Engineer: A lone tyrosine sits on a strand in the site of interest on our target, a DUF1642 domain-containing protein. The binder is a nanobody, numbered sequentially along its chain.

Target: MNKQELINELTKYVERYEGATDEYYQGKSSAYEVALKLAKKLGLDEPQKPVIPQLVAGWLEKSTDPFTKAEKIAYLIKSKDGDSYYFCDWFVRDGILTQEQGEELLAWATRQSYETLLSLYNGYEVEKEPLYYVRLPYEVWDEEAAELKPEYLYLHYEITSDETRMFPTKEPRKGFVAKLDELTIKSADERFWPFAVPVEEVAEG

Starting binder: QLQLVESGGGLVQAGGSMRLSCAASRNVVKYSMGWHRQAPGKQRELVAKILDEMHAYADSVKGRFTISRDNTKNTVYLQMNSLKVEDTAVYYCAAFRPLSSEEYWGQGTQVTVSS

Analyst: Every structure and binding effect we discuss is a computed prediction, with no laboratory measurement behind it.

Engineer: Take L99P, in the binder's CDR3 loop. What does Leu99 touch, and is the variant's predicted binding weaker or stronger?

Analyst: The starting design has no reliable placement on the target, so its contacts are unknown. Weaker, most likely. The variant cannot be placed either. Proline restricts the backbone and removes its amide hydrogen, which may not suit this loop.

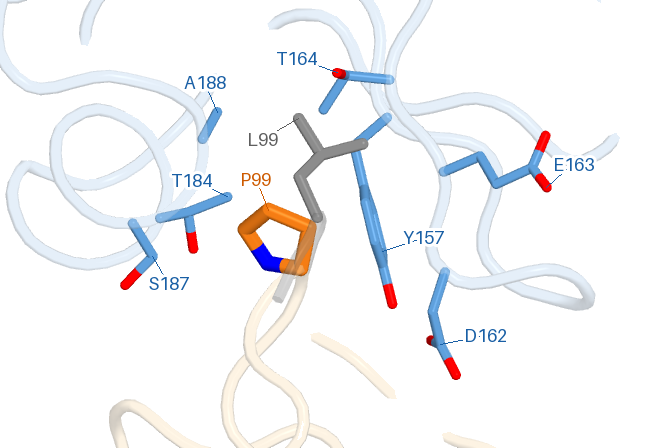
L99P, with the old side chain in gray, the new one in orange, and target residues including Tyr157 and Asp162 in blue. Each close-up shows one of several predicted models, with close polar atoms joined by dashes; some don't hold up in repeat predictions, and the text doesn't count them.

Engineer: Is H55T, replacing a CDR2 histidine whose contacts are unknown, a predicted gain or a loss?

Analyst: Seemingly a wash. The smaller Thr55 just grazes the target's Ile159 and Gly175, perhaps too lightly to matter. His55 stays.

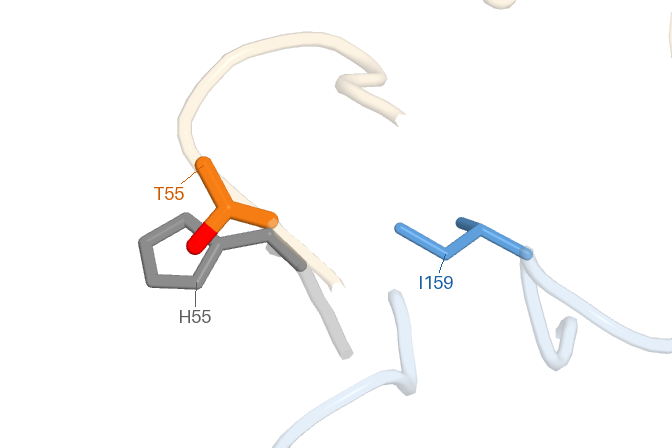
H55T beside the target's Ile159.

Engineer: Imagine the starting design with only L51I, also in CDR2. How would its computed affinity compare?

Analyst: Lower predicted affinity. Isoleucine moves the side chain's branch closer to the backbone, but without a dependable pose I cannot tie that to any contact.

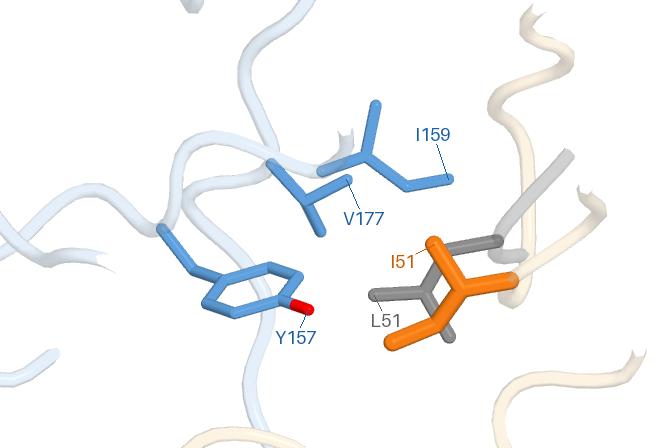
L51I with the target's Tyr157, Ile159 and Val177.

Engineer: Suppose L99G removes the CDR3 leucine's side chain. What is expected to happen to binding?

Analyst: It probably weakens. The placement remains uncertain, though glycine plausibly costs hydrophobic surface and loosens the loop.

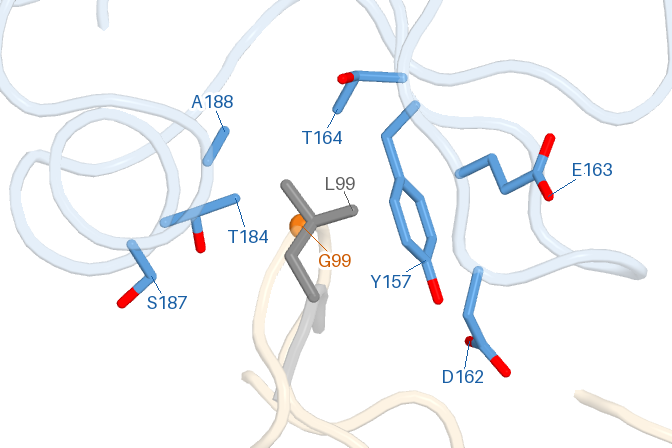
L99G with target residues including Tyr157, Ser187 and Ala188.

Engineer: Is L99H, with a polar ring at that position, expected to be a stronger binder than the start?

Analyst: No, it is predicted to be weaker. No trustworthy contacts emerge, but histidine may be a poor substitute for an aliphatic side chain.

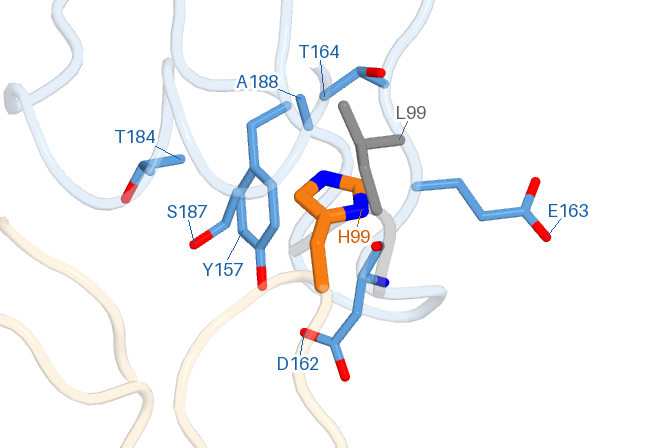
L99H with target residues including Tyr157 and Thr164.

Engineer: Would L99K, putting a positive charge there, make the predicted binding weaker or stronger?

Analyst: Weaker, most likely, again without a settled pose. The site has acidic residues, yet a charged tip here apparently does not make up for losing leucine.

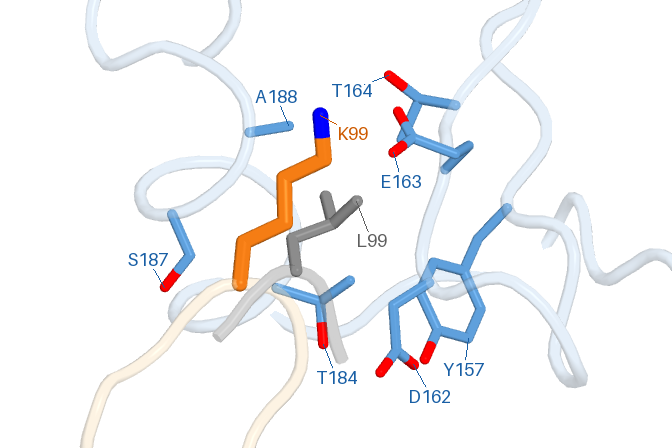
L99K with target residues including Asp162 and Glu163.

Engineer: L99F keeps the position hydrophobic. Is it a predicted gain or a loss, in your view?

Analyst: Seemingly a loss. There is no reliable pose to explain it, but phenylalanine is larger and flatter than leucine, so shape may matter as well as hydrophobicity.

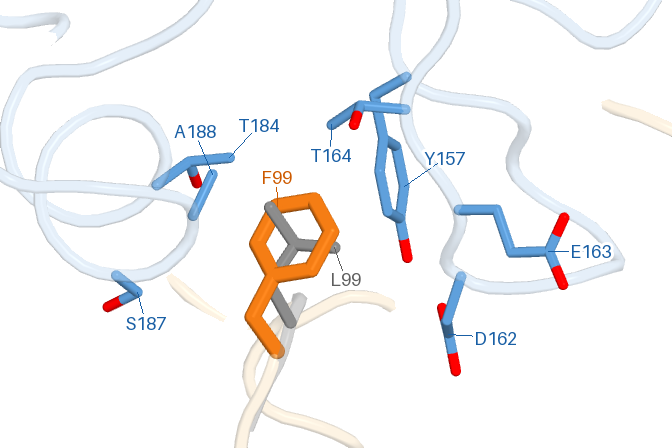
L99F with target residues including Tyr157, Thr184 and Ala188.

Engineer: Imagine changing only the neighboring CDR3 proline, with P98D. How would the modelled affinity compare?

Analyst: It is expected to be lower. Aspartate adds negative charge and frees the backbone, but the uncertain placement leaves the cause open. The start remains the best design so far.

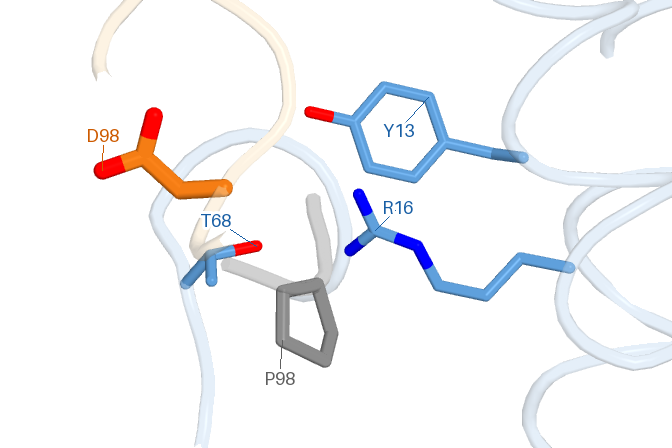
P98D, with the old binder laid onto the new pose, near the target's Tyr13, Arg16 and Thr68.

Engineer: Suppose K30R goes into CDR1, where the lysine has no known partner. What happens to predicted binding?

Analyst: It likely improves, and by a large margin. The binder now has a credible pose, with Arg30 lying against the target's Glu129 and Asp181 and forming a salt bridge to Asp181. The charge is unchanged, so the benefit presumably comes from arginine's longer reach and its flat guanidinium group, which pairs well with a carboxylate. This becomes the best design so far.

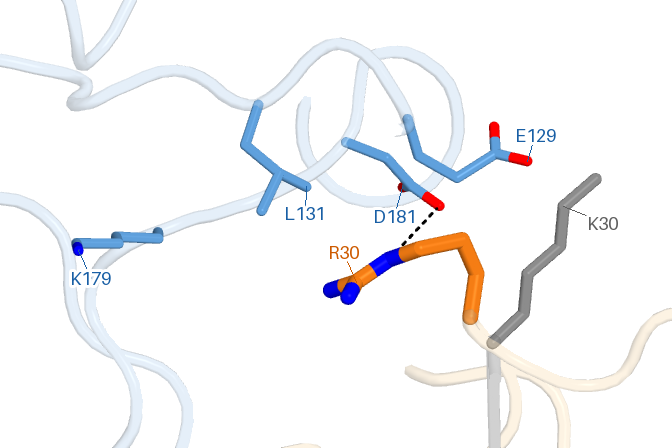
K30R with the target's Glu129, Leu131, Lys179 and Asp181.

Engineer: With Arg30 in place, the binder's Leu99 nestles among the target's Tyr157, Asp162, Glu163, Thr164, Ser187 and Ala188, and its backbone hydrogen-bonds to Asp162. Is L99P expected to be a stronger binder in this setting?

Analyst: No, it is predicted to be far weaker, and the pose is no longer dependable. Proline cannot donate a backbone hydrogen bond and has less reach than leucine, so it probably disrupts both kinds of contact.

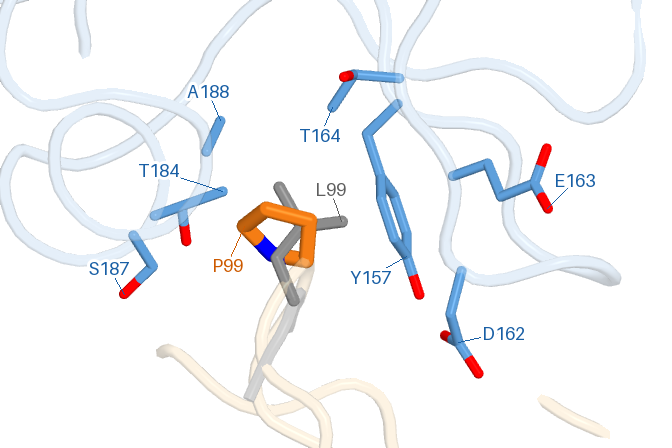
L99P in the Arg30 design, with target residues including Tyr157 and Asp162.

Engineer: With L99V, swapping that same leucine for valine, is the predicted binding weaker or stronger than for the best design so far?

Analyst: Weaker, most likely. Val99 keeps the backbone hydrogen bond and still meets the target's Tyr157, Ser187 and Ala188, but loses the packing against Asp162, Glu163 and Thr164. Elsewhere, the binder's Met54 loses contact with the target's Phe176. Valine seems too short, which fits the other swaps here in suggesting a space suited to leucine.

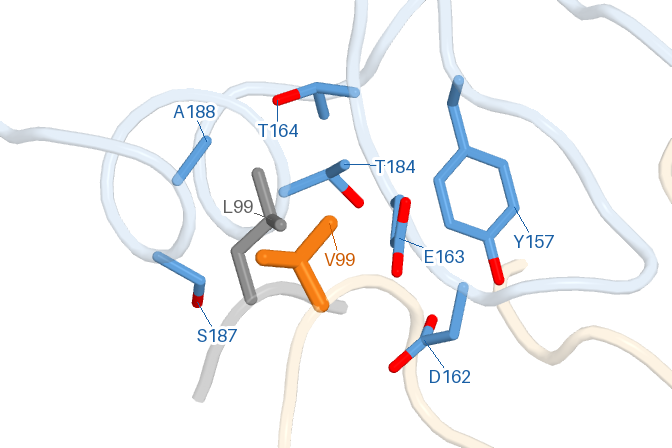
L99V with target residues including Tyr157, Thr164 and Ser187.

Engineer: The binder's Pro98 rests against the target's Tyr157 and Thr184. Imagine P98S as the only change. How would the computed affinity compare?

Analyst: Far lower predicted affinity, with no clear placement. Serine, like aspartate earlier, gives up a ring that both offers nonpolar surface and stiffens the backbone. That stiffness may help position the binder's Leu99.

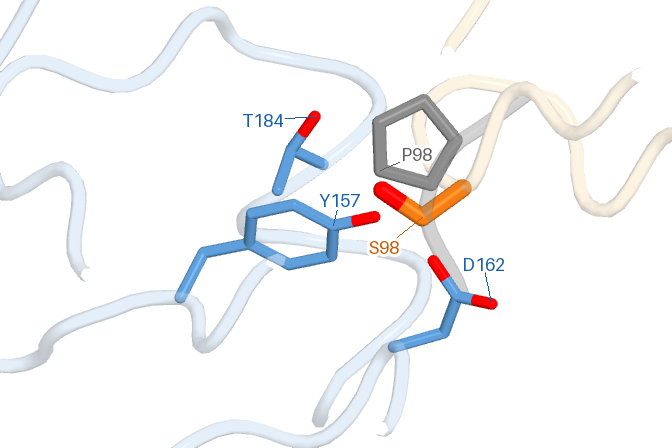
P98S with the target's Tyr157, Asp162 and Thr184.

Engineer: In CDR2, Lys49 hydrogen-bonds to the backbone of the target's Ile159. Suppose K49I is introduced. What is expected to happen to binding?

Analyst: It probably weakens sharply, and the pose becomes uncertain. Isoleucine's side chain is shorter and cannot donate a hydrogen bond, so it likely leaves that backbone without its partner.

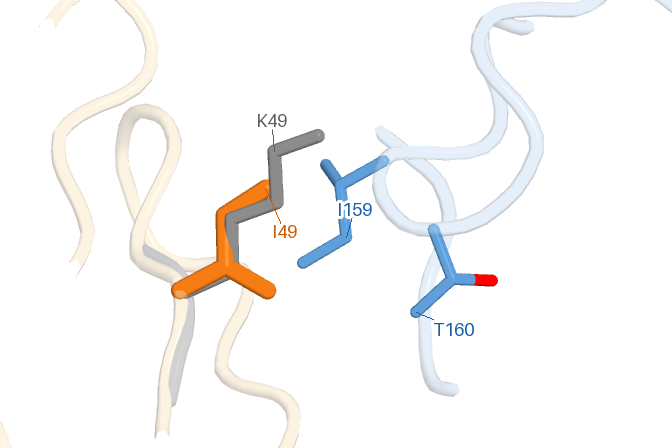
K49I, laid onto the earlier design's pose, with the target's Ile159 and Thr160.

Engineer: Asn27 in CDR1 only brushes the target's Gln54. Is N27Q expected to be a stronger binder?

Analyst: No, it is predicted to be equivalent. The longer Gln27 makes fuller contact with Gln54, but a flexible polar pairing may offer little over contact with water. Asn27 stays.

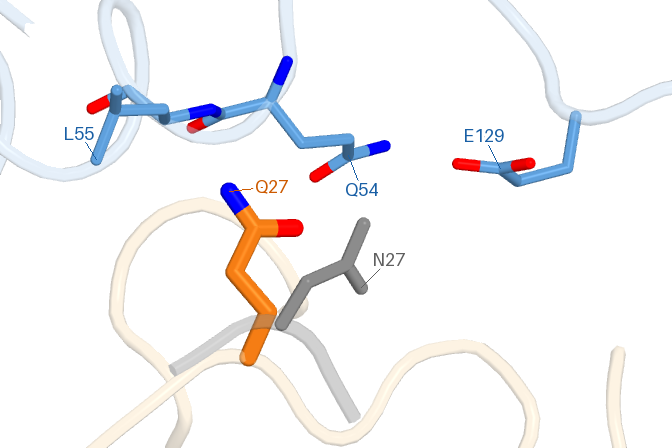
N27Q with the target's Gln54, Leu55 and Glu129.

Engineer: Arg97 in CDR3 forms a salt bridge with the target's Asp181 and leans on Leu183. Would R97H make the predicted binding weaker or stronger?

Analyst: Much weaker, most likely, with no reliable pose. Histidine is shorter and mostly uncharged at neutral pH, so it probably cannot sustain the salt bridge.

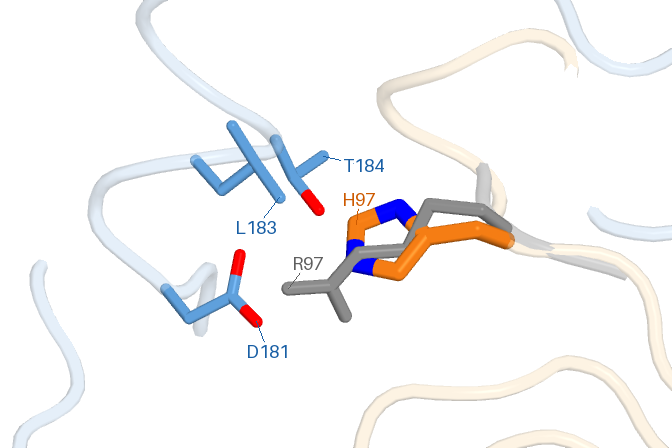
R97H, laid onto the earlier design's pose, with the target's Asp181, Leu183 and Thr184.

Engineer: Val29 in CDR1 makes glancing contact with the target's Gln54 and Glu129. Is V29Y a predicted gain or a loss?

Analyst: Seemingly neither. Tyr29 lies more fully against both, but covering these polar side chains may bring little net reward. The best design so far still carries only K30R.

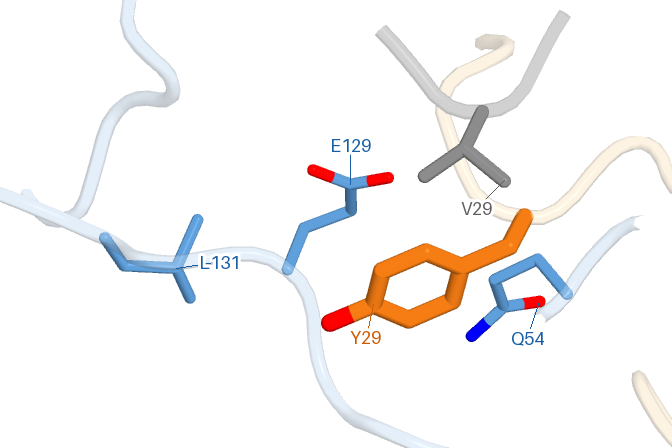
V29Y with the target's Gln54, Glu129 and Leu131.

Engineer: Phe96 in CDR3 has no consistent contact with the target. Imagine adding only F96K. How would the modelled affinity compare?

Analyst: Higher predicted affinity. Lys96 forms a salt bridge with the target's Asp162, although the binder's Leu99 loses its packing against the target's Glu163. The new charge pair seems to outweigh that loss, and the swap is kept.

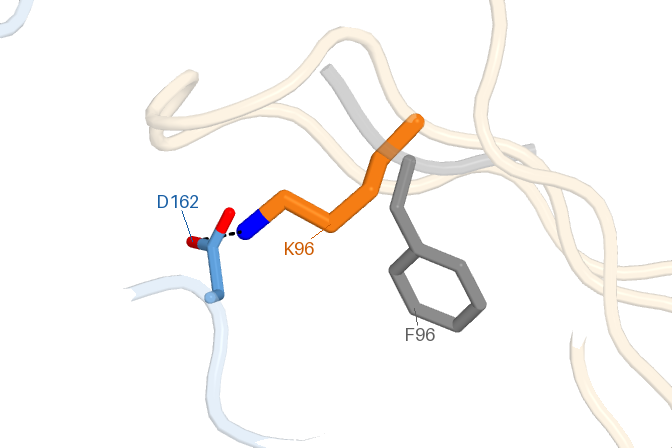
F96K with the target's Asp162.

Engineer: Which design comes out best overall?

Analyst: The one carrying K30R and F96K. It is predicted to bind far better than the start, with moderate confidence in the modelled interface.

Its sequence: QLQLVESGGGLVQAGGSMRLSCAASRNVVRYSMGWHRQAPGKQRELVAKILDEMHAYADSVKGRFTISRDNTKNTVYLQMNSLKVEDTAVYYCAAKRPLSSEEYWGQGTQVTVSS

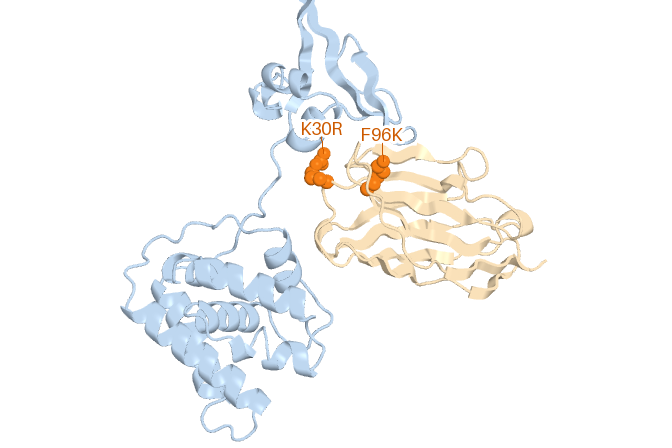
The whole final complex, with the target pale blue, the binder pale orange, and the binder's Arg30 and Lys96 side chains as orange spheres.

Engineer: So what does this target want from a binder?

Analyst: The predictions favor positive charges that reach the target's aspartates: the binder's Arg30 and Arg97 at Asp181, and its Lys96 at Asp162. Geometry appears to count along with charge, since arginine fares far better than lysine at position 30.

They also favor a close nonpolar fit around the target's Tyr157, supplied by a rigid Pro98 and by Leu99, whose backbone also bonds to the target's Asp162. In CDR2 they favor a long hydrogen-bond donor, Lys49, for the backbone of the target's Ile159, and leucine at 51, against the target's Tyr157, Ile159 and Val177.

Other modelled contacts are untested by any swap. The binder's Met54 lies along the target loop from Lys174 to Val177, its Arg26 pairs with Glu100, and its Ala56 and framework Leu46 meet Ile159 and Thr160, respectively.

The predictions argue against shrinking, enlarging or adding polarity to Leu99, giving up the ring of Pro98, moving the branch of Leu51, or trading Lys49 or Arg97 for shorter, neutral residues. Larger side chains at binder positions 27 and 29 add contact with no expected gain in binding.